Scientist: The target is a cupin domain-containing protein from Alphaproteobacteria, possibly just one domain of it. The binder is a nanobody, numbered sequentially along its chain.

Target: MAKVIRVSDKSDIQEAPGLDAVAELGIEYGVLAEMPARGLSFAKGRVPSGGTVPMHAGPGDYALFVTAGSGFLTLYNAEGAETDRLRYAPGDLILFPPNSQHGWINDAETDFEWFGVDIAAG

Starting nanobody: EVQLVESGGGLVQAGGSLRLSCVASGITVKTSRLAWYRQPPGNERDWVATIFYSAIRYADSVKGRFTVSRDNAKNTLYLQMNSLEPEDTATYYCWDFFYNIWGQGTLVTVSS

Where is the site?

Colleague: It spans target strands carrying Asp20, Tyr29, Glu34 and Ser41, and loops around Glu24, Pro36, Pro59 and Ala121. All structures and outcomes here are computed, not measured.

Scientist: What does R33Q/A55S do?

Colleague: Predicted binding is weaker. In CDR1, Arg33 hydrogen-bonds to target Tyr29 and Ser41 and forms a salt bridge with Glu34, while CDR2's Ala55 only grazes the target near Asp20. The candidate has no reliable pose, and either substitution could be responsible.

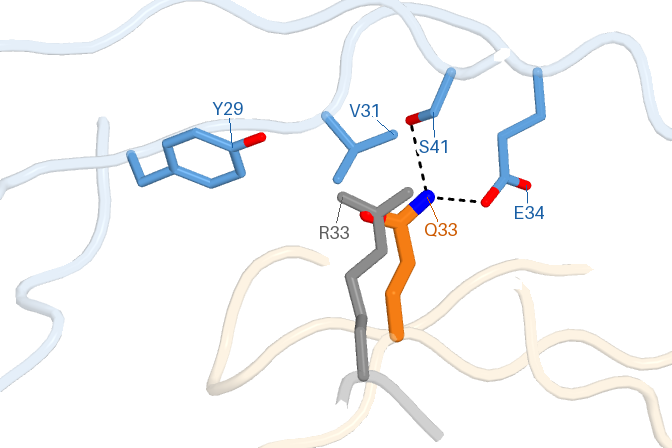
R33Q beside target Tyr29, Val31, Glu34 and Ser41, with the old side chain gray, the new one orange and the target blue. The close-ups each come from a single predicted structure, whose polar contacts are dashed; only those that persist from model to model count as bonds in the text.

Scientist: And R57G/Y99D?

Colleague: Far weaker predicted binding, with no dependable pose. Glycine cannot keep the salt bridge from CDR2's Arg57 to target Asp20. Aspartate puts a charge where CDR3's Tyr99 rests on nonpolar target Pro59 and Ala121.

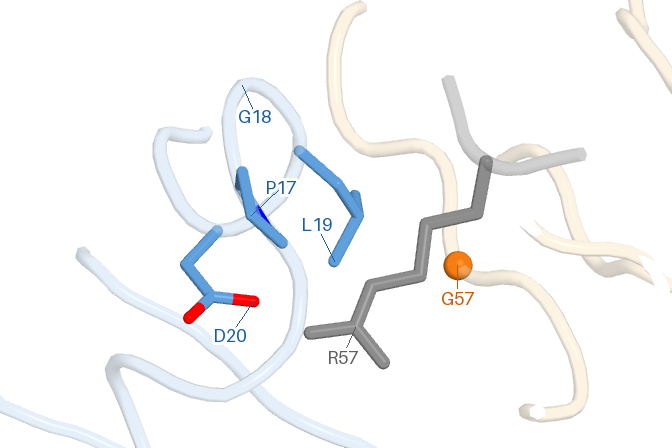
R57G near target Pro17, Gly18, Leu19 and Asp20.

Scientist: How about S54R/W95N?

Colleague: Binding is predicted to be much weaker. CDR2's Ser54 hydrogen-bonds along target Ala21 to Glu24, where arginine may be too bulky. Asparagine lacks the broad ring that CDR3's Trp95 lays against target Glu34 and Pro36. No clear pose emerges.

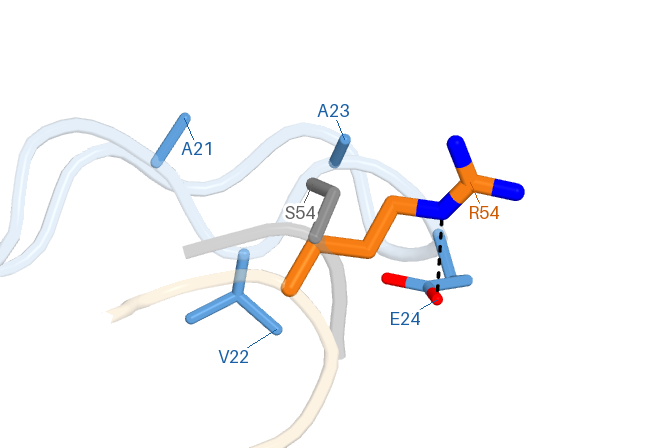
S54R alongside target Ala21, Val22, Ala23 and Glu24.

Scientist: What happens with S32D/R33L?

Colleague: Predicted binding weakens sharply, and placement is uncertain. The binder's Ser32 has no lasting target contact, but leucine cannot reproduce Arg33's hydrogen bonds, a plausible cost.

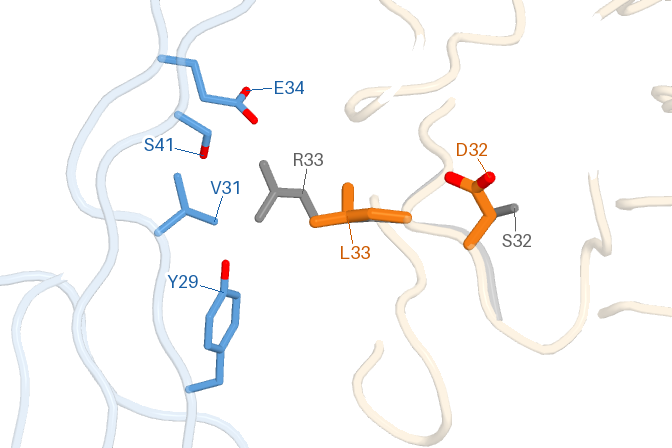
S32D/R33L laid onto the earlier pose, near target Tyr29, Val31, Glu34 and Ser41.

Scientist: And Y99R/N100T in CDR3?

Colleague: That candidate is also far weaker in predicted binding, with no settled pose. Arginine replaces Tyr99's ring with a flexible, charged chain, and threonine may not reach the target Pro36 backbone that Asn100 hydrogen-bonds to.

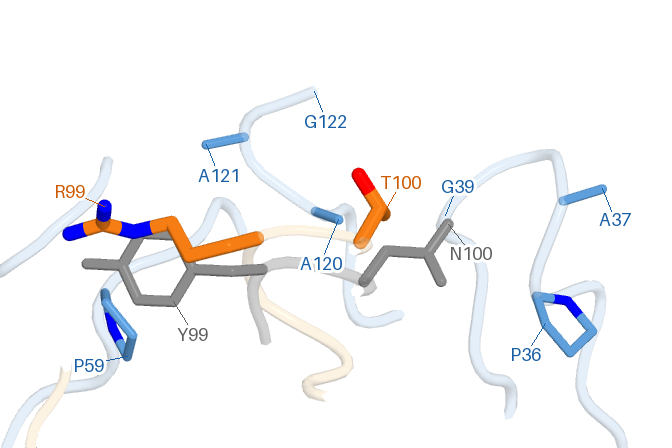
Y99R/N100T near target Pro36, Gly39, Pro59 and Ala121.

Scientist: What about T28S?

Colleague: Predicted binding is essentially unchanged. Neither threonine nor serine at this CDR1 position touches the target consistently. The starting nanobody remains the working design.

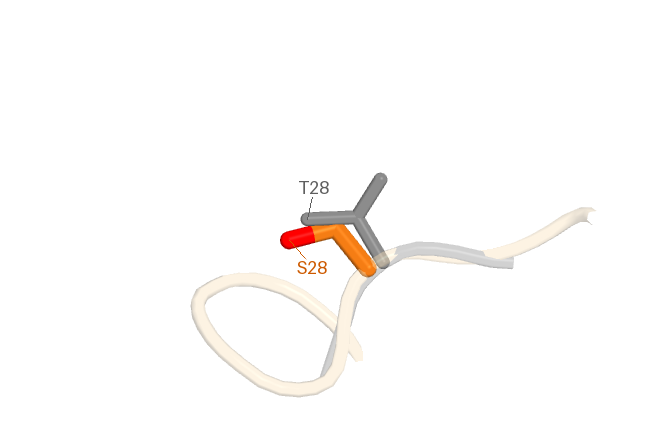
T28S, with no target residue close enough to draw.

Scientist: And F52I?

Colleague: It makes predicted binding far weaker. Phe52 in CDR2 lies against target Tyr29, and with isoleucine no trustworthy pose appears. Both are hydrophobic, so the flat aromatic shape probably matters.

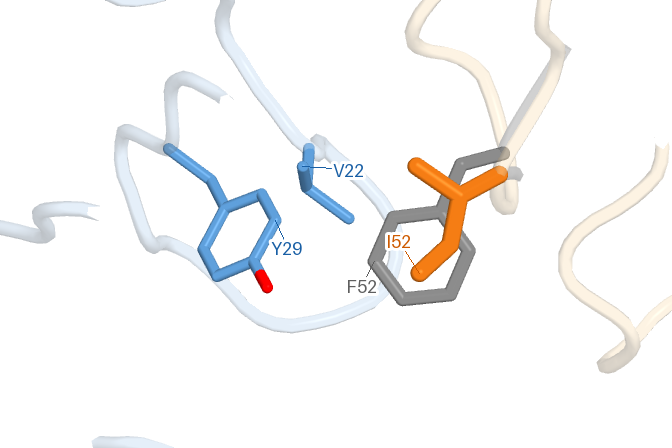
F52I next to target Val22 and Tyr29.

Scientist: How does R33Y/S54V fare?

Colleague: Much weaker predicted binding, without a convincing pose. Tyrosine puts a rigid ring in Arg33's polar niche, and valine removes Ser54's hydroxyl. Their effects cannot be separated.

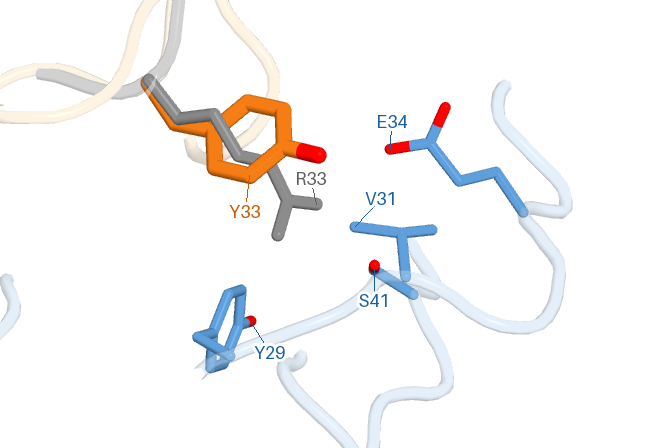
R33Y laid onto the earlier pose, near target Tyr29, Val31, Glu34 and Ser41.

Scientist: What about Y53W/F98G?

Colleague: Predicted binding is stronger, and this becomes the working design. In CDR2, Trp53 covers target Val22, Glu24 and Leu25, as tyrosine does. In CDR3, Gly98 gives up phenylalanine's packing on target Pro59 but keeps the backbone hydrogen bond to Ala121. The binder's Phe97 gains target Ala120, while Arg57 stops packing on target Asp20. Glycine may let CDR3 settle, though neither substitution can take sole credit.

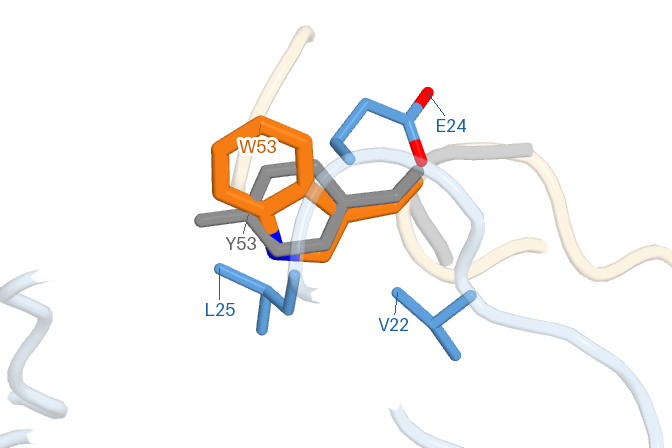
Y53W against target Val22, Glu24 and Leu25.

Scientist: And F97L/G98R?

Colleague: Expected binding is far weaker, and the pose is unresolved. The binder's Phe97 sits against target Gly39, Leu40, Ser41, Asp118 and Ala120. Branched leucine may fit there poorly, or arginine may crowd the loop.

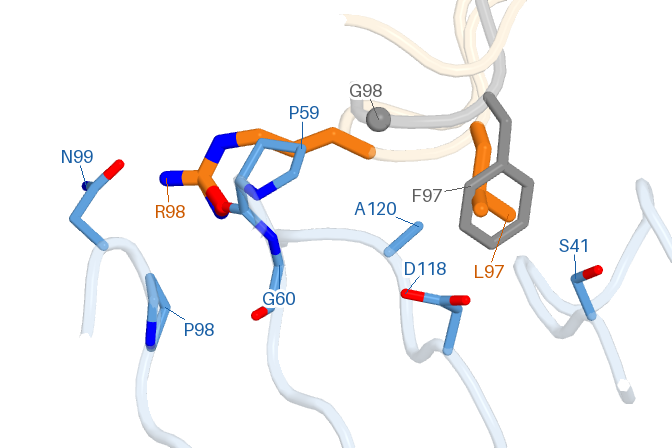
F97L/G98R near target Ser41, Pro59, Asp118 and Ala120.

Scientist: What does F97M do?

Colleague: It gives stronger predicted binding and is carried forward. Met97 keeps those contacts except target Gly39. The binder's Asn100 now packs there, and framework Trp102 meets target Pro36. A flexible, unbranched chain seemingly lets its neighbors move closer.

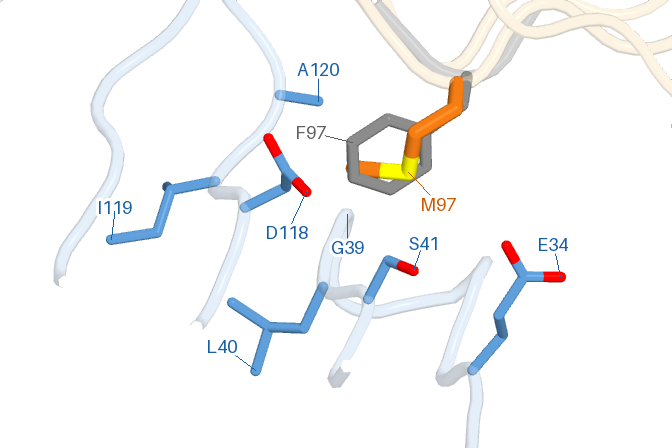
F97M among target Gly39, Leu40, Ser41, Asp118 and Ala120.

Scientist: And A55S by itself?

Colleague: Binding is predicted to be weaker. Yet Ser55 adds a hydrogen bond to target Asp20, and the binder's Arg57 packs there again. The contacts don't explain the loss, though shedding water from the hydroxyl might cost more than the bond returns.

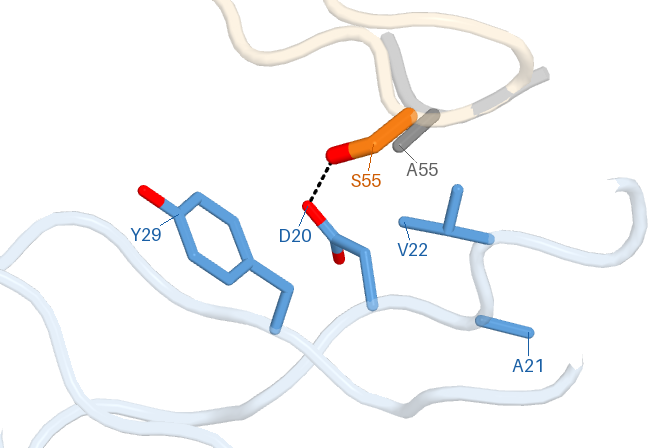
A55S near target Asp20, Ala21, Val22 and Tyr29.

Scientist: How about R57H/G98E?

Colleague: Predicted binding comes out far weaker. His57 hydrogen-bonds to target Asp20 and the Tyr29 backbone, but loses arginine's salt bridge and its bond to the Gly18 backbone. Glu98 reaches target Pro59, while the binder's Met97 loses target Leu40 and Ala120. Either loss could outweigh the new contacts.

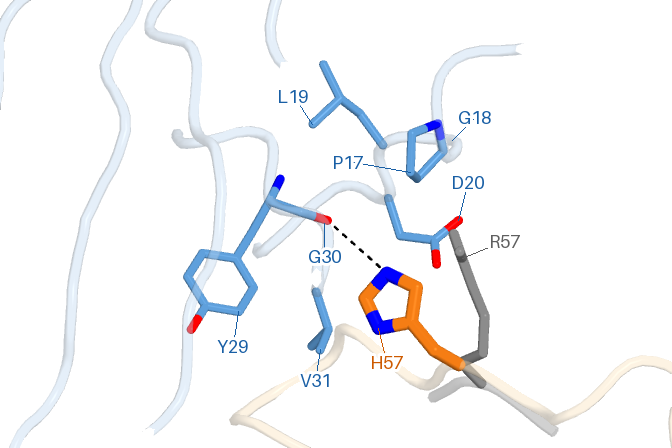
R57H near target Gly18, Asp20, Tyr29 and Val31.

Scientist: And R57S/N100Y?

Colleague: Far weaker predicted binding again, with no firm placement. Serine is short and uncharged, so the salt bridge to target Asp20 cannot form. Tyrosine may be too large for Asn100's spot by target Pro36 and Gly39.

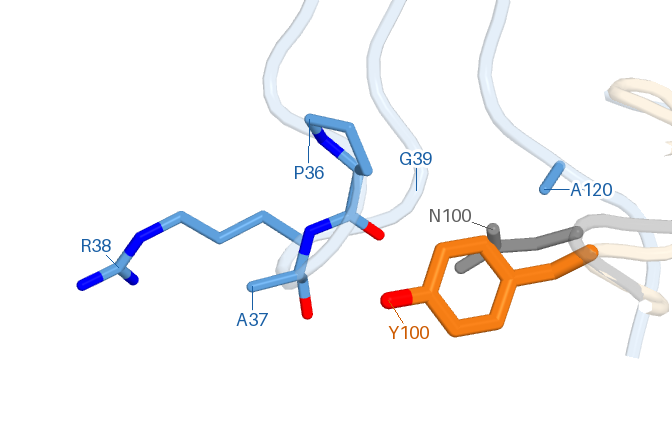
N100Y near target Pro36, Ala37, Arg38, Gly39 and Ala120.

Scientist: What about R33Q/W53Y?

Colleague: Predicted binding is far stronger, making this the working design. Gln33 hydrogen-bonds to target Glu34 and Ser41, giving up arginine's bond to Tyr29 and its salt bridges, which in the previous working design reach both Glu34 and Asp118. Tyr53 covers the same patch as tryptophan. The binder's Thr50 now bonds to and packs on target Glu34, and Met97 gains target Gly39, though Ser54 loses its bonds to target Ala23 and Glu24.

Smaller glutamine may give Thr50 access, but the substitutions arrive together. R33Q also appears in the weaker candidate with A55S, so its value may depend on its companions.

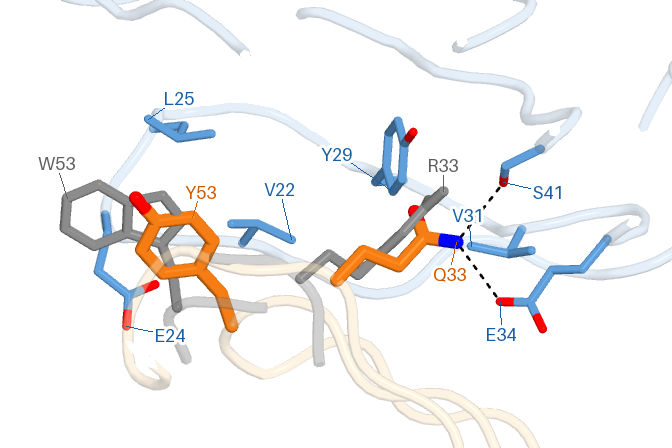
R33Q/W53Y with target Val22, Glu24, Leu25, Tyr29, Glu34 and Ser41.

Scientist: And Y53N?

Colleague: That leaves predicted binding much weaker. Asn53 abandons target Val22, Glu24 and Leu25 and only brushes Ala21. The pose shifts, and binder residues Thr50, Ser54 and Ala55 lose contacts too. A large ring here probably anchors CDR2.

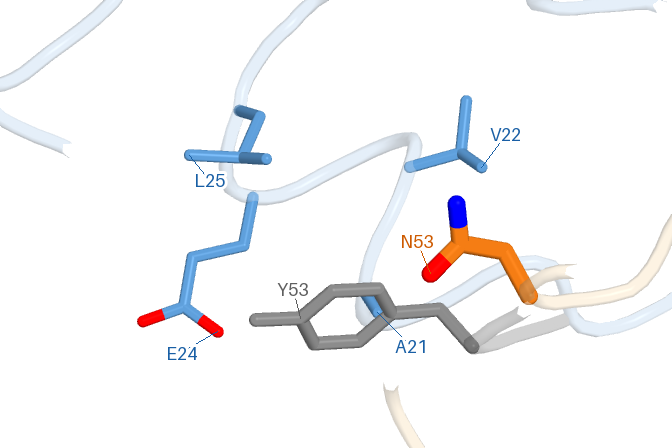
Y53N near target Ala21, Val22, Glu24 and Leu25.

Scientist: What does S54D/Y99W do?

Colleague: Predicted binding barely moves, so the working design stays. Asp54 loses serine's hydrogen bond to the target Ala21 backbone, while Trp99 rests on target Pro59 and Ala121 like tyrosine. The binder's Lys30 gains a salt bridge with target Glu24, perhaps offsetting the loss.

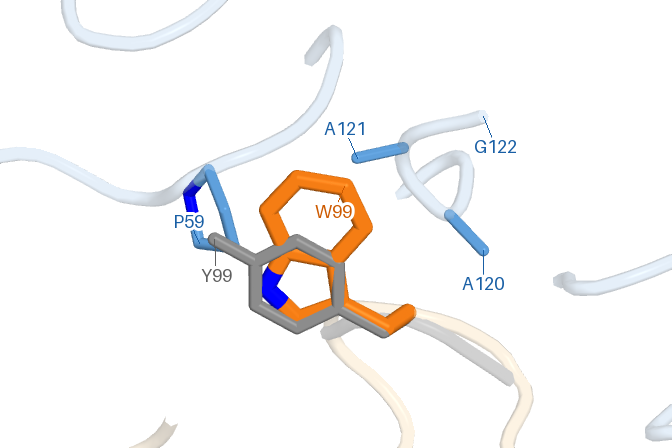
Y99W near target Pro59, Ala120, Ala121 and Gly122.

Scientist: Which design is best overall?

Colleague: The one carrying R33Q/F97M/F98G, with a confidently modelled interface and far stronger predicted binding than the start.

Final nanobody: EVQLVESGGGLVQAGGSLRLSCVASGITVKTSQLAWYRQPPGNERDWVATIFYSAIRYADSVKGRFTVSRDNAKNTLYLQMNSLEPEDTATYYCWDMGYNIWGQGTLVTVSS

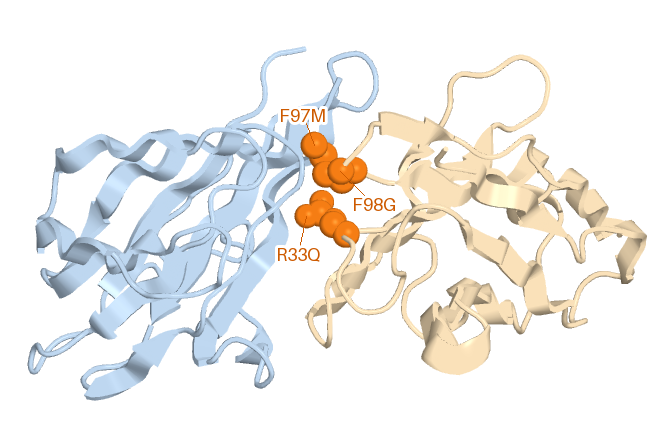
The final complex, target pale blue and binder pale orange, with side chains that differ from the start as orange spheres.

Scientist: So what does this target want from a binder?

Colleague: The predictions favor aromatic rings at binder positions 52 and 53, against the target's Val22 to Tyr29 stretch, and at 99, against Pro59 and Ala121. They favor flexible methionine at 97, on the strands bearing target Ser41 and Asp118. The best design pairs it with glycine at 98, which bonds through its backbone.

Around target Glu34, that design offers neutral hydrogen-bond donors: Gln33, Thr50 and framework Tyr37. It also retains Trp95 and Asn100 by target Pro36, and Arg57, now bonded to the target Val31 backbone, although these are only ever replaced in paired substitutions.

The predictions argue against isoleucine at 52, asparagine at 53 and serine at 55. Less certainly, they disfavor leucine or tyrosine at 33 and charged side chains at 98 or 99.